Mutating a nanobody against an anti-sigma factor antagonist

The target is an anti-sigma factor antagonist from Actinomycetes, or possibly one domain of it.

Target sequence: MSPLRITSQDAATGPVLSIFGDLDYTTAAQLRERLTTLTLHPGQRLVLDLTGLTFCDSSGITALIAARNHAAAFHADIALAAVPAHTLRVLRMVGLDQIFPLHPDSDAATRP

Starting nanobody, numbered sequentially along the chain: EVQLVESGGGVVQPGGSLRLSCAASGFTIGDYAMYWYRQAAGIERELIATIFPFDVTGYVDSVKGRFTISRDNSENTMYLQMNSLRAEDTGLYYCARVDFDSDYLFYWGQGTLVTVSS

In silico complex, binder last:
């Protein structure tokens, strides 16, 4: 059983996916699969709430980029909320913070 | 040993196109996340595009729609197709491999110069 758990809720801006556990080479496909079942409409924002994220490697980051591309295919935006400090440092070091809007928490990310 | 060699830079008019190449040796380019960065005079290197395994790509907003990152695994080479070039695209372009799990070790090429001027 993979340690990754994903829950969803609706906000005024669009769907919010809360991601718990390890996002790595063994679990990244679960996020990709969940994205295919998600309803996104033009002008919405997909928020990935990473409060519960415990580990993220290059496969995990690949899955986050795939989520951004998925949202873009539906003419929707993406945002990351509550990125853990280690993952945030990685994103900033490689420059990926330039392609992900970052927010301190889900409340901030779901403001219109 | 890991080596990256960029080529394809040059002088071009605004609105023009260039194709940059990044030839990799010492590893299989398709197995790694690969990146293009550029550095304008007096500015830090900035990410412009990335390609991950299974051809998952990403672009910064300033180049999205104009630049296309790709790779040819049979040639072990990554490419950056740059269209609709602007003066602000002038800079030294680097390809890179970044190993996140090795204290963020960067493998850089030597860079190729792109000059966009009228």

Every structure and outcome described here is a model's prediction, and none comes from an experiment.

The first variant carries G58R in CDR2. Predicted affinity for the target: far worse than that of the starting design, which remains the reference. Gly58 only grazes the target's Ile99, and with arginine in its place the binder cannot be positioned reliably. A likely reason is that a long, charged side chain does not fit where glycine lies close to a hydrophobic surface.

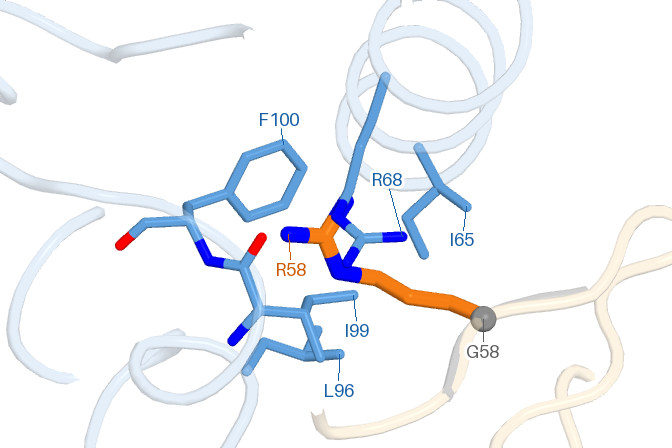
G58R laid onto the earlier design's pose, with the old residue in gray, the new one in orange and target residues, including Ile65, Arg68, Leu96 and Ile99, in blue. In every panel, a dashed line is a polar contact in that particular model; the text goes by what most predictions agree on, which may be fewer bonds.

In comparison to the reference, the binder carrying T50N shows a loss of predicted affinity. Thr50 in CDR2 brushes the target's Ile65 and Leu96, and Asn50 keeps these faint contacts while also reaching Ile99. These neighbors are all hydrophobic, so the more polar amide probably gives up water without finding a hydrogen-bonding partner. Threonine stays.

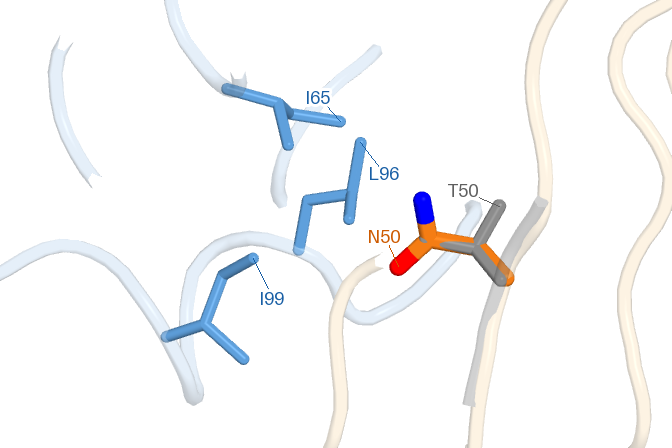
T50N beside the target's Ile65, Leu96 and Ile99.

In silico, the F52R+V56H variant's affinity declines sharply relative to the reference. Both CDR2 residues normally rest on a target helix, Phe52 against Ile61, Thr62 and Ile65, and Val56 against Thr62, Ile65 and Ala66. The variant has no dependable bound structure and is dropped. Charged or polar groups seem ill suited to this largely nonpolar patch, though the mutations' effects cannot be separated.

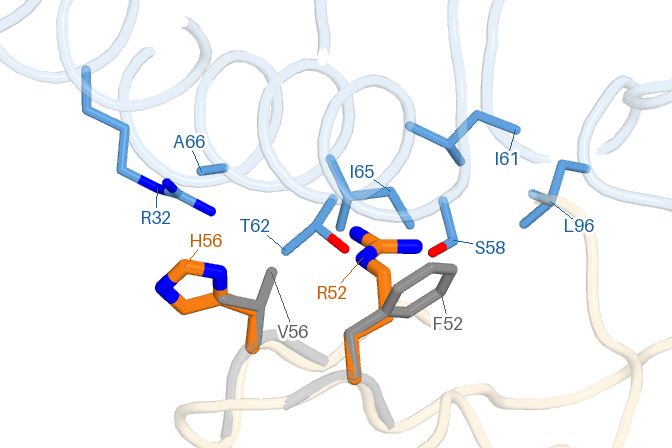
F52R+V56H laid onto the earlier design's pose, with target residues including Ile61, Thr62, Ile65 and Ala66.

Next comes V56I. Predicted affinity: maintained, so the reference stands. Ile56 still meets the target's Thr62 and Ile65 but loses valine's contact with Ala66, and elsewhere the binder's Tyr104 stops leaning on the target's His86. The position appears to tolerate a slightly larger aliphatic side chain without profiting from it.

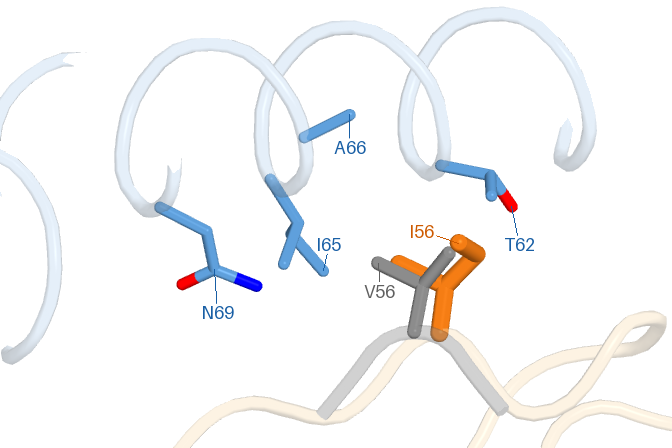
V56I with the target's Thr62, Ile65, Ala66 and Asn69.

Compared with the reference, the binder carrying Y35R shows a large loss of modelled affinity. Tyr35 in CDR1 lies against the target's Val94, as do the binder's Tyr37, Val98, Phe100 and Phe106. With Arg35, no convincing binding arrangement emerges, plausibly because a charge is costly inside this hydrophobic cluster. Tyrosine is retained.

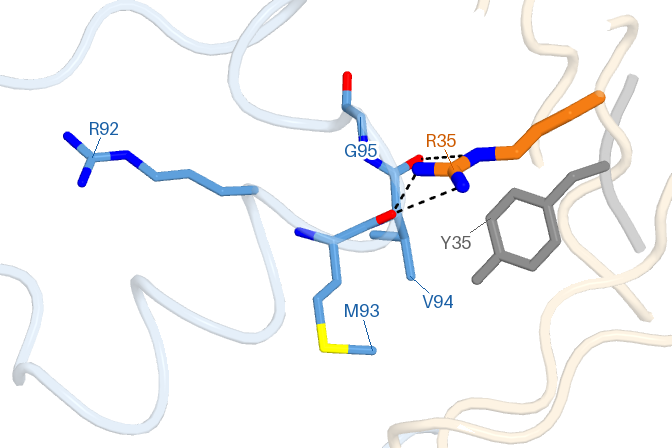
Y35R near the target's Arg92, Met93, Val94 and Gly95.

The T57L variant's computed affinity is on par with the reference, and the mutation is left behind. Thr57 in CDR2 hydrogen-bonds to the target's Asn69 through its backbone, and Leu57 does the same, which may be why the side chain matters little. The binder's Tyr104 again loses its packing against the target's His86, at no evident cost.

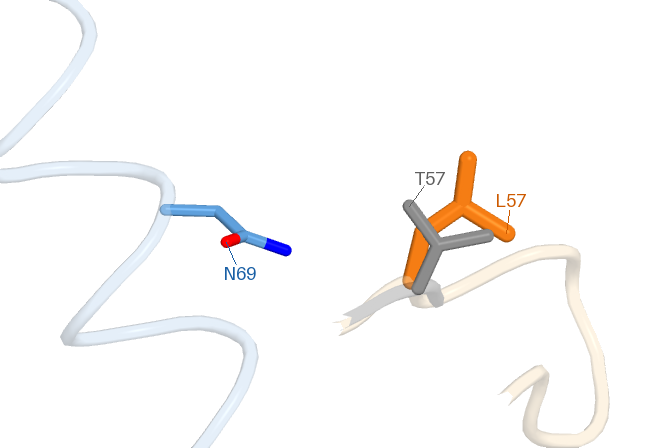
T57L next to the target's Asn69.

The following variant combines Y59F+F100V. Predicted affinity: improved, making this the new reference. In CDR2, Tyr59 only skims the target's Arg68 and Ile99, whereas Phe59 forms a backbone hydrogen bond to Arg68. In CDR3, Phe100 covers the target's Ser58, Ile61, Val90 and Val94, of which the smaller Val100 keeps Ser58 and Val90. The binder's Asp101 gains hydrogen bonds to the backbone and side chain of that serine, while Tyr104 no longer rests on the target's His86. This variant alone cannot show which mutation helps.

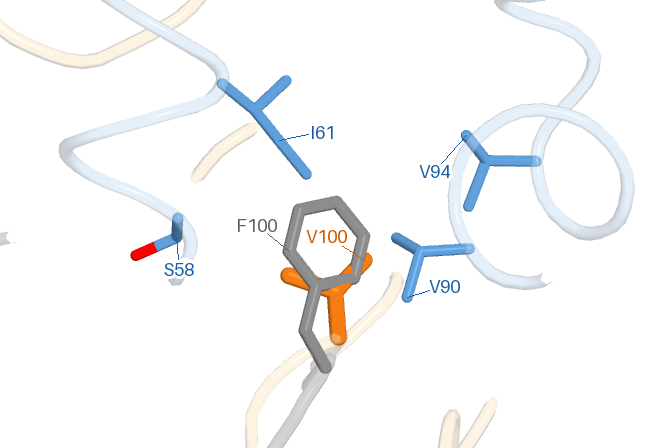
F100V with the target's Ser58, Ile61, Val90 and Val94.

Against this new reference, the binder carrying F59Y shows a gain in predicted affinity and takes its place. The backbone hydrogen bond to the target's Arg68 persists, so the contacts do not explain the preference for tyrosine. The reversion does isolate F100V, now the only difference from the start, as the helpful mutation. Valine may let CDR3 settle so that Asp101 reaches the target's Ser58, even though phenylalanine touches more of the surface.

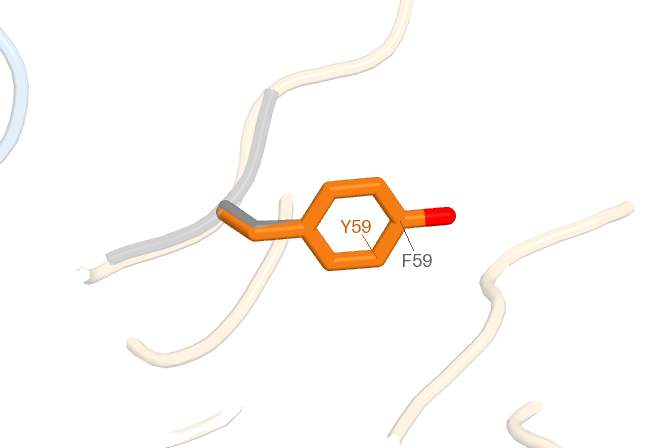
F59Y, with no target residue close enough to be drawn.

In silico, the P53F variant's affinity improves greatly over the reference, and the mutation is carried forward alongside F100V. Pro53 in CDR2 hardly reaches the target's Thr62, but Phe53 lies across Ser58, Ser59 and Thr62 at the start of the helix. These small side chains probably leave a shallow surface that suits a flat ring, and removing proline may also free the loop. Elsewhere, the binder's Phe54 now meets the target's Arg32, Asp101 packs against Ser58, and Tyr104 gains a hydrogen bond to the target's His86.

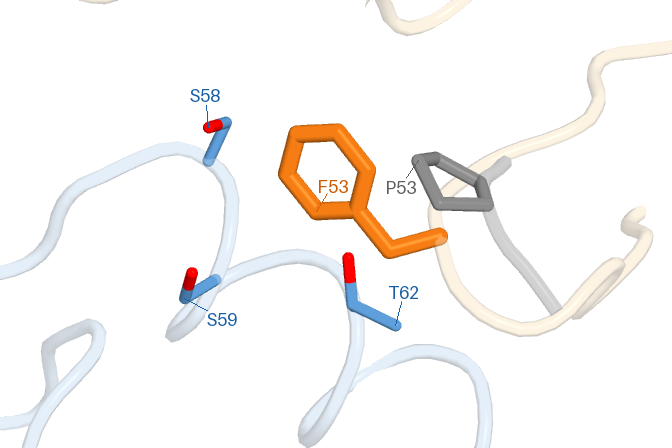
P53F with the target's Ser58, Ser59 and Thr62.

Next is F53Y+V56W. Predicted affinity: much worse, and neither mutation is kept. Tyr53 holds on to the target's Thr62 but leaves Ser58 and Ser59. Trp56 spreads to the target's Arg32 and Asn69 while giving up Ile65. The binder's Phe54 also loses Arg32, although Tyr35 picks up the target's Leu96. The bulky tryptophan may displace CDR2, but the added hydroxyl at position 53 could also be responsible.

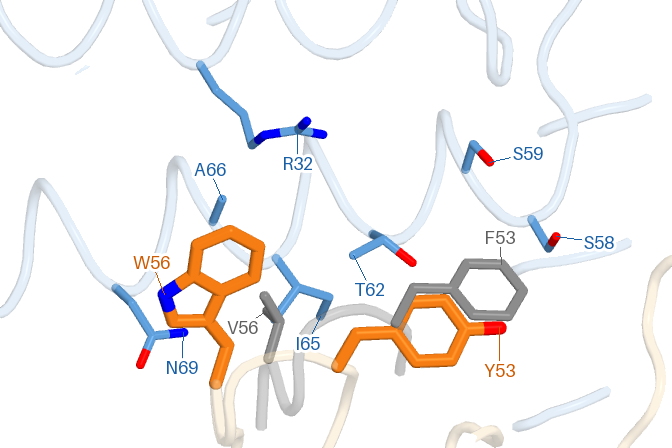
F53Y+V56W with target residues including Arg32, Ser58, Thr62, Ile65 and Asn69.

In comparison to the reference, the binder carrying V98W shows a loss of expected affinity. Val98 in CDR3 sits against the target's Val94. Trp98 touches Met93 as well, but the binder's Phe106 loses its own contact with Val94. The large ring seems to crowd a cluster that is already well filled, and valine stays.

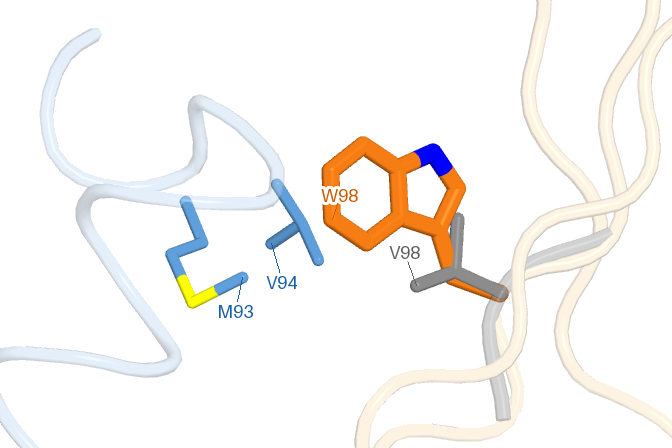
V98W beside the target's Met93 and Val94.

The F54Y variant's modelled affinity is level with the reference, which is unchanged. Either ring at this CDR2 position rests against the target's Arg32. Aromatic rings commonly pair well with arginine, and the extra hydroxyl appears to add nothing useful here.

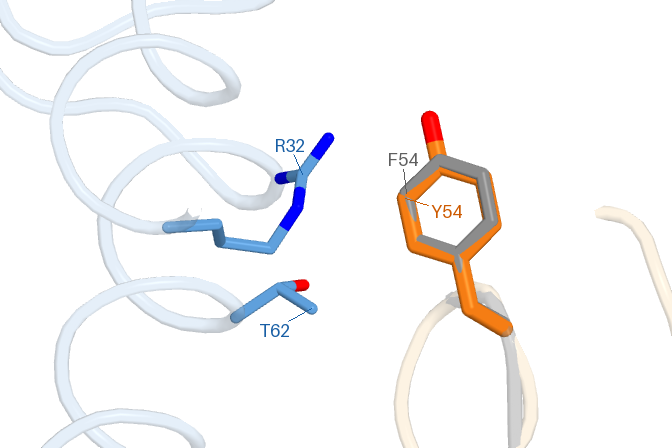
F54Y with the target's Arg32 and Thr62.

Now consider F52K. Predicted affinity: far worse, so phenylalanine remains. In the reference, Phe52 nestles among the target's Ile61, Thr62, Ile65 and Leu96, whereas the lysine variant yields no trustworthy complex. Unlike F52R+V56H, this variant isolates the position. It suggests that trading the ring for a flexible, charged side chain in this hydrophobic patch is enough to disrupt the interface.

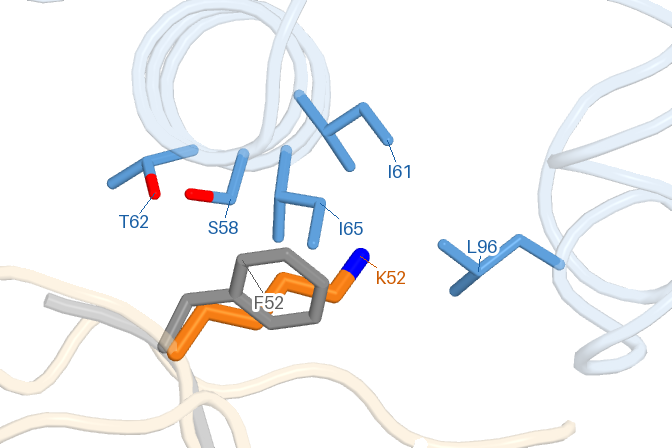
F52K laid onto the earlier design's pose, with the target's Ser58, Ile61, Thr62, Ile65 and Leu96.

Relative to the reference, the binder carrying V56Y+D101R shows a large loss of predicted affinity and is set aside. Tyr56 keeps valine's contacts and adds the target's Arg32 and Asn69. Asp101 sits near the target's like-charged Asp57, so arginine might look attractive, yet Arg101 makes no lasting contact and forfeits the hydrogen bonds to the target's Ser58. The binder's Val100, Tyr104 and Phe106 also lose their respective links to the target's Ser58, His86 and Val94. This pattern suggests a loosened CDR3, though Tyr56 may share the blame.

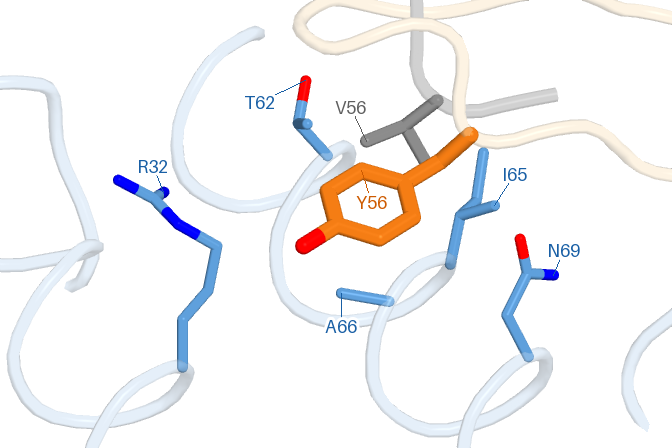
V56Y with the target's Arg32, Thr62, Ile65, Ala66 and Asn69.

In silico, the T50Y+V56N variant's affinity falls far below that of the reference, and neither mutation is adopted. Tyr50 presses on the target's Ile65, Leu96 and Ile99, a patch that threonine only brushes. Asn56 trades contact with the target's Thr62 for a hydrogen bond to Asn69. Meanwhile, the binder's Tyr59 and Tyr104 lose their hydrogen bonds to the target's Arg68 and His86, and Asp101 stops packing against the target's Ser58. Either mutation might shift the binder enough to outweigh the local gains.

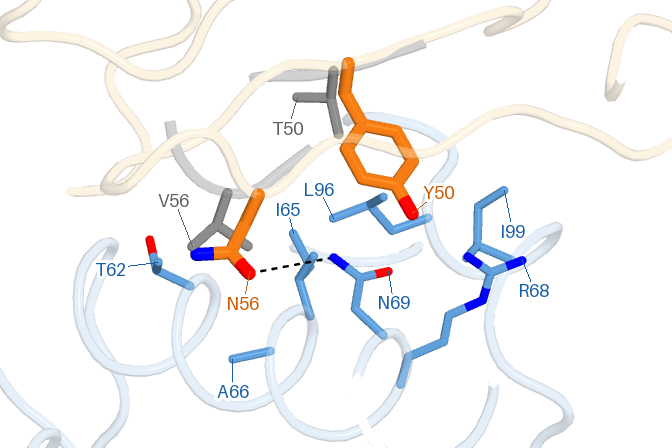
T50Y+V56N with target residues including Thr62, Ile65, Asn69, Leu96 and Ile99.

Another variant carries Y104E in CDR3. Predicted affinity: maintained, leaving the reference in place. Tyr104 hydrogen-bonds to the target's His86 and lies against Val90 and Met93. Glu104 keeps only Met93 of these but forms a salt bridge with the target's Arg89. The binder's Asp101 also comes against the target's Asp57, and Phe106 parts from the target's Val94. The gains and losses appear roughly to cancel.

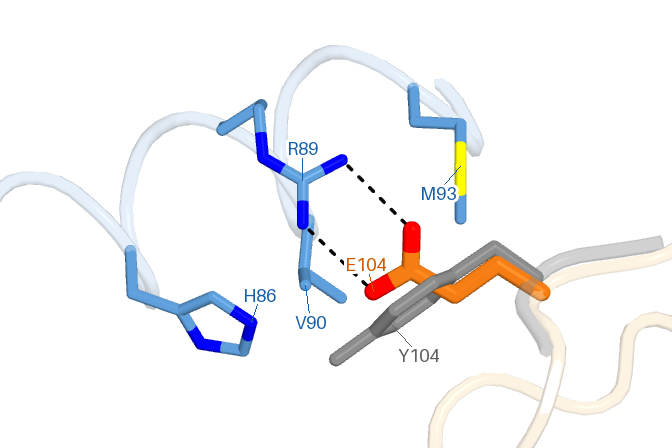
Y104E with the target's His86, Arg89, Val90 and Met93.

The best design overall is the starting nanobody with P53F+F100V. Its predicted affinity is far better than the start's, and its interface is modelled with confidence.

Final sequence: EVQLVESGGGVVQPGGSLRLSCAASGFTIGDYAMYWYRQAAGIERELIATIFFFDVTGYVDSVKGRFTISRDNSENTMYLQMNSLRAEDTGLYYCARVDVDSDYLFYWGQGTLVTVSS

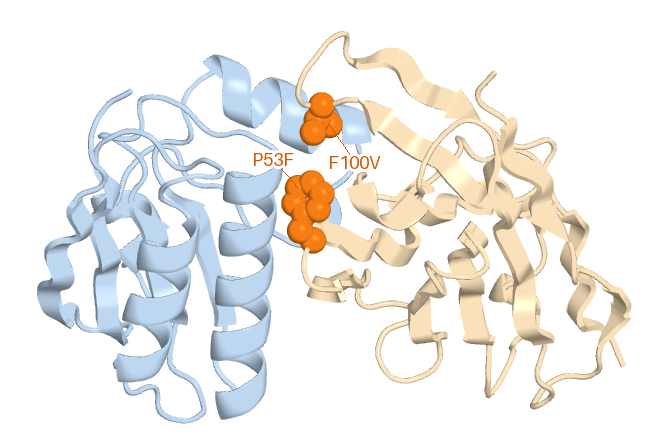
The whole final complex, with the target in pale blue, the binder in pale orange and the side chains changed by P53F+F100V as orange spheres.

The predictions favor a binder that covers this target's hydrophobic helical surface with closely fitting, uncharged side chains. In CDR2, that means phenylalanine at position 52 against the target's Ile61, Ile65 and Leu96, and another at 53 across its Ser58, Ser59 and Thr62. Phenylalanine or tyrosine serves at 54, facing the target's Arg32, and valine or isoleucine at 56. Around the target's Val94, the favored design keeps Tyr35, Tyr37, Phe106 and a compact Val98, with Leu47 against the target's neighboring Gly95 and Leu96.

Polar contacts complete the modelled interface. Valine is preferred to phenylalanine at binder position 100, next to an Asp101 that hydrogen-bonds to the target's Ser58. The backbones of binder residues 57 and 59 engage the target's Asn69 and Arg68, and the binder's Asp61 forms a salt bridge with that arginine. Position 57 accepts threonine or leucine, and 104 tyrosine or glutamate, while 59 does better with tyrosine than phenylalanine.

The predictions disfavor positive charge at binder positions 35, 52 and 58, asparagine at 50 and tryptophan at 98. Large aromatic or polar residues at 56, tyrosine at 50 or 53, and arginine at 101 also call for caution, although they appear only in paired mutations. A larger side chain looks most promising where it covers unused surface and leaves the binder's other contacts intact.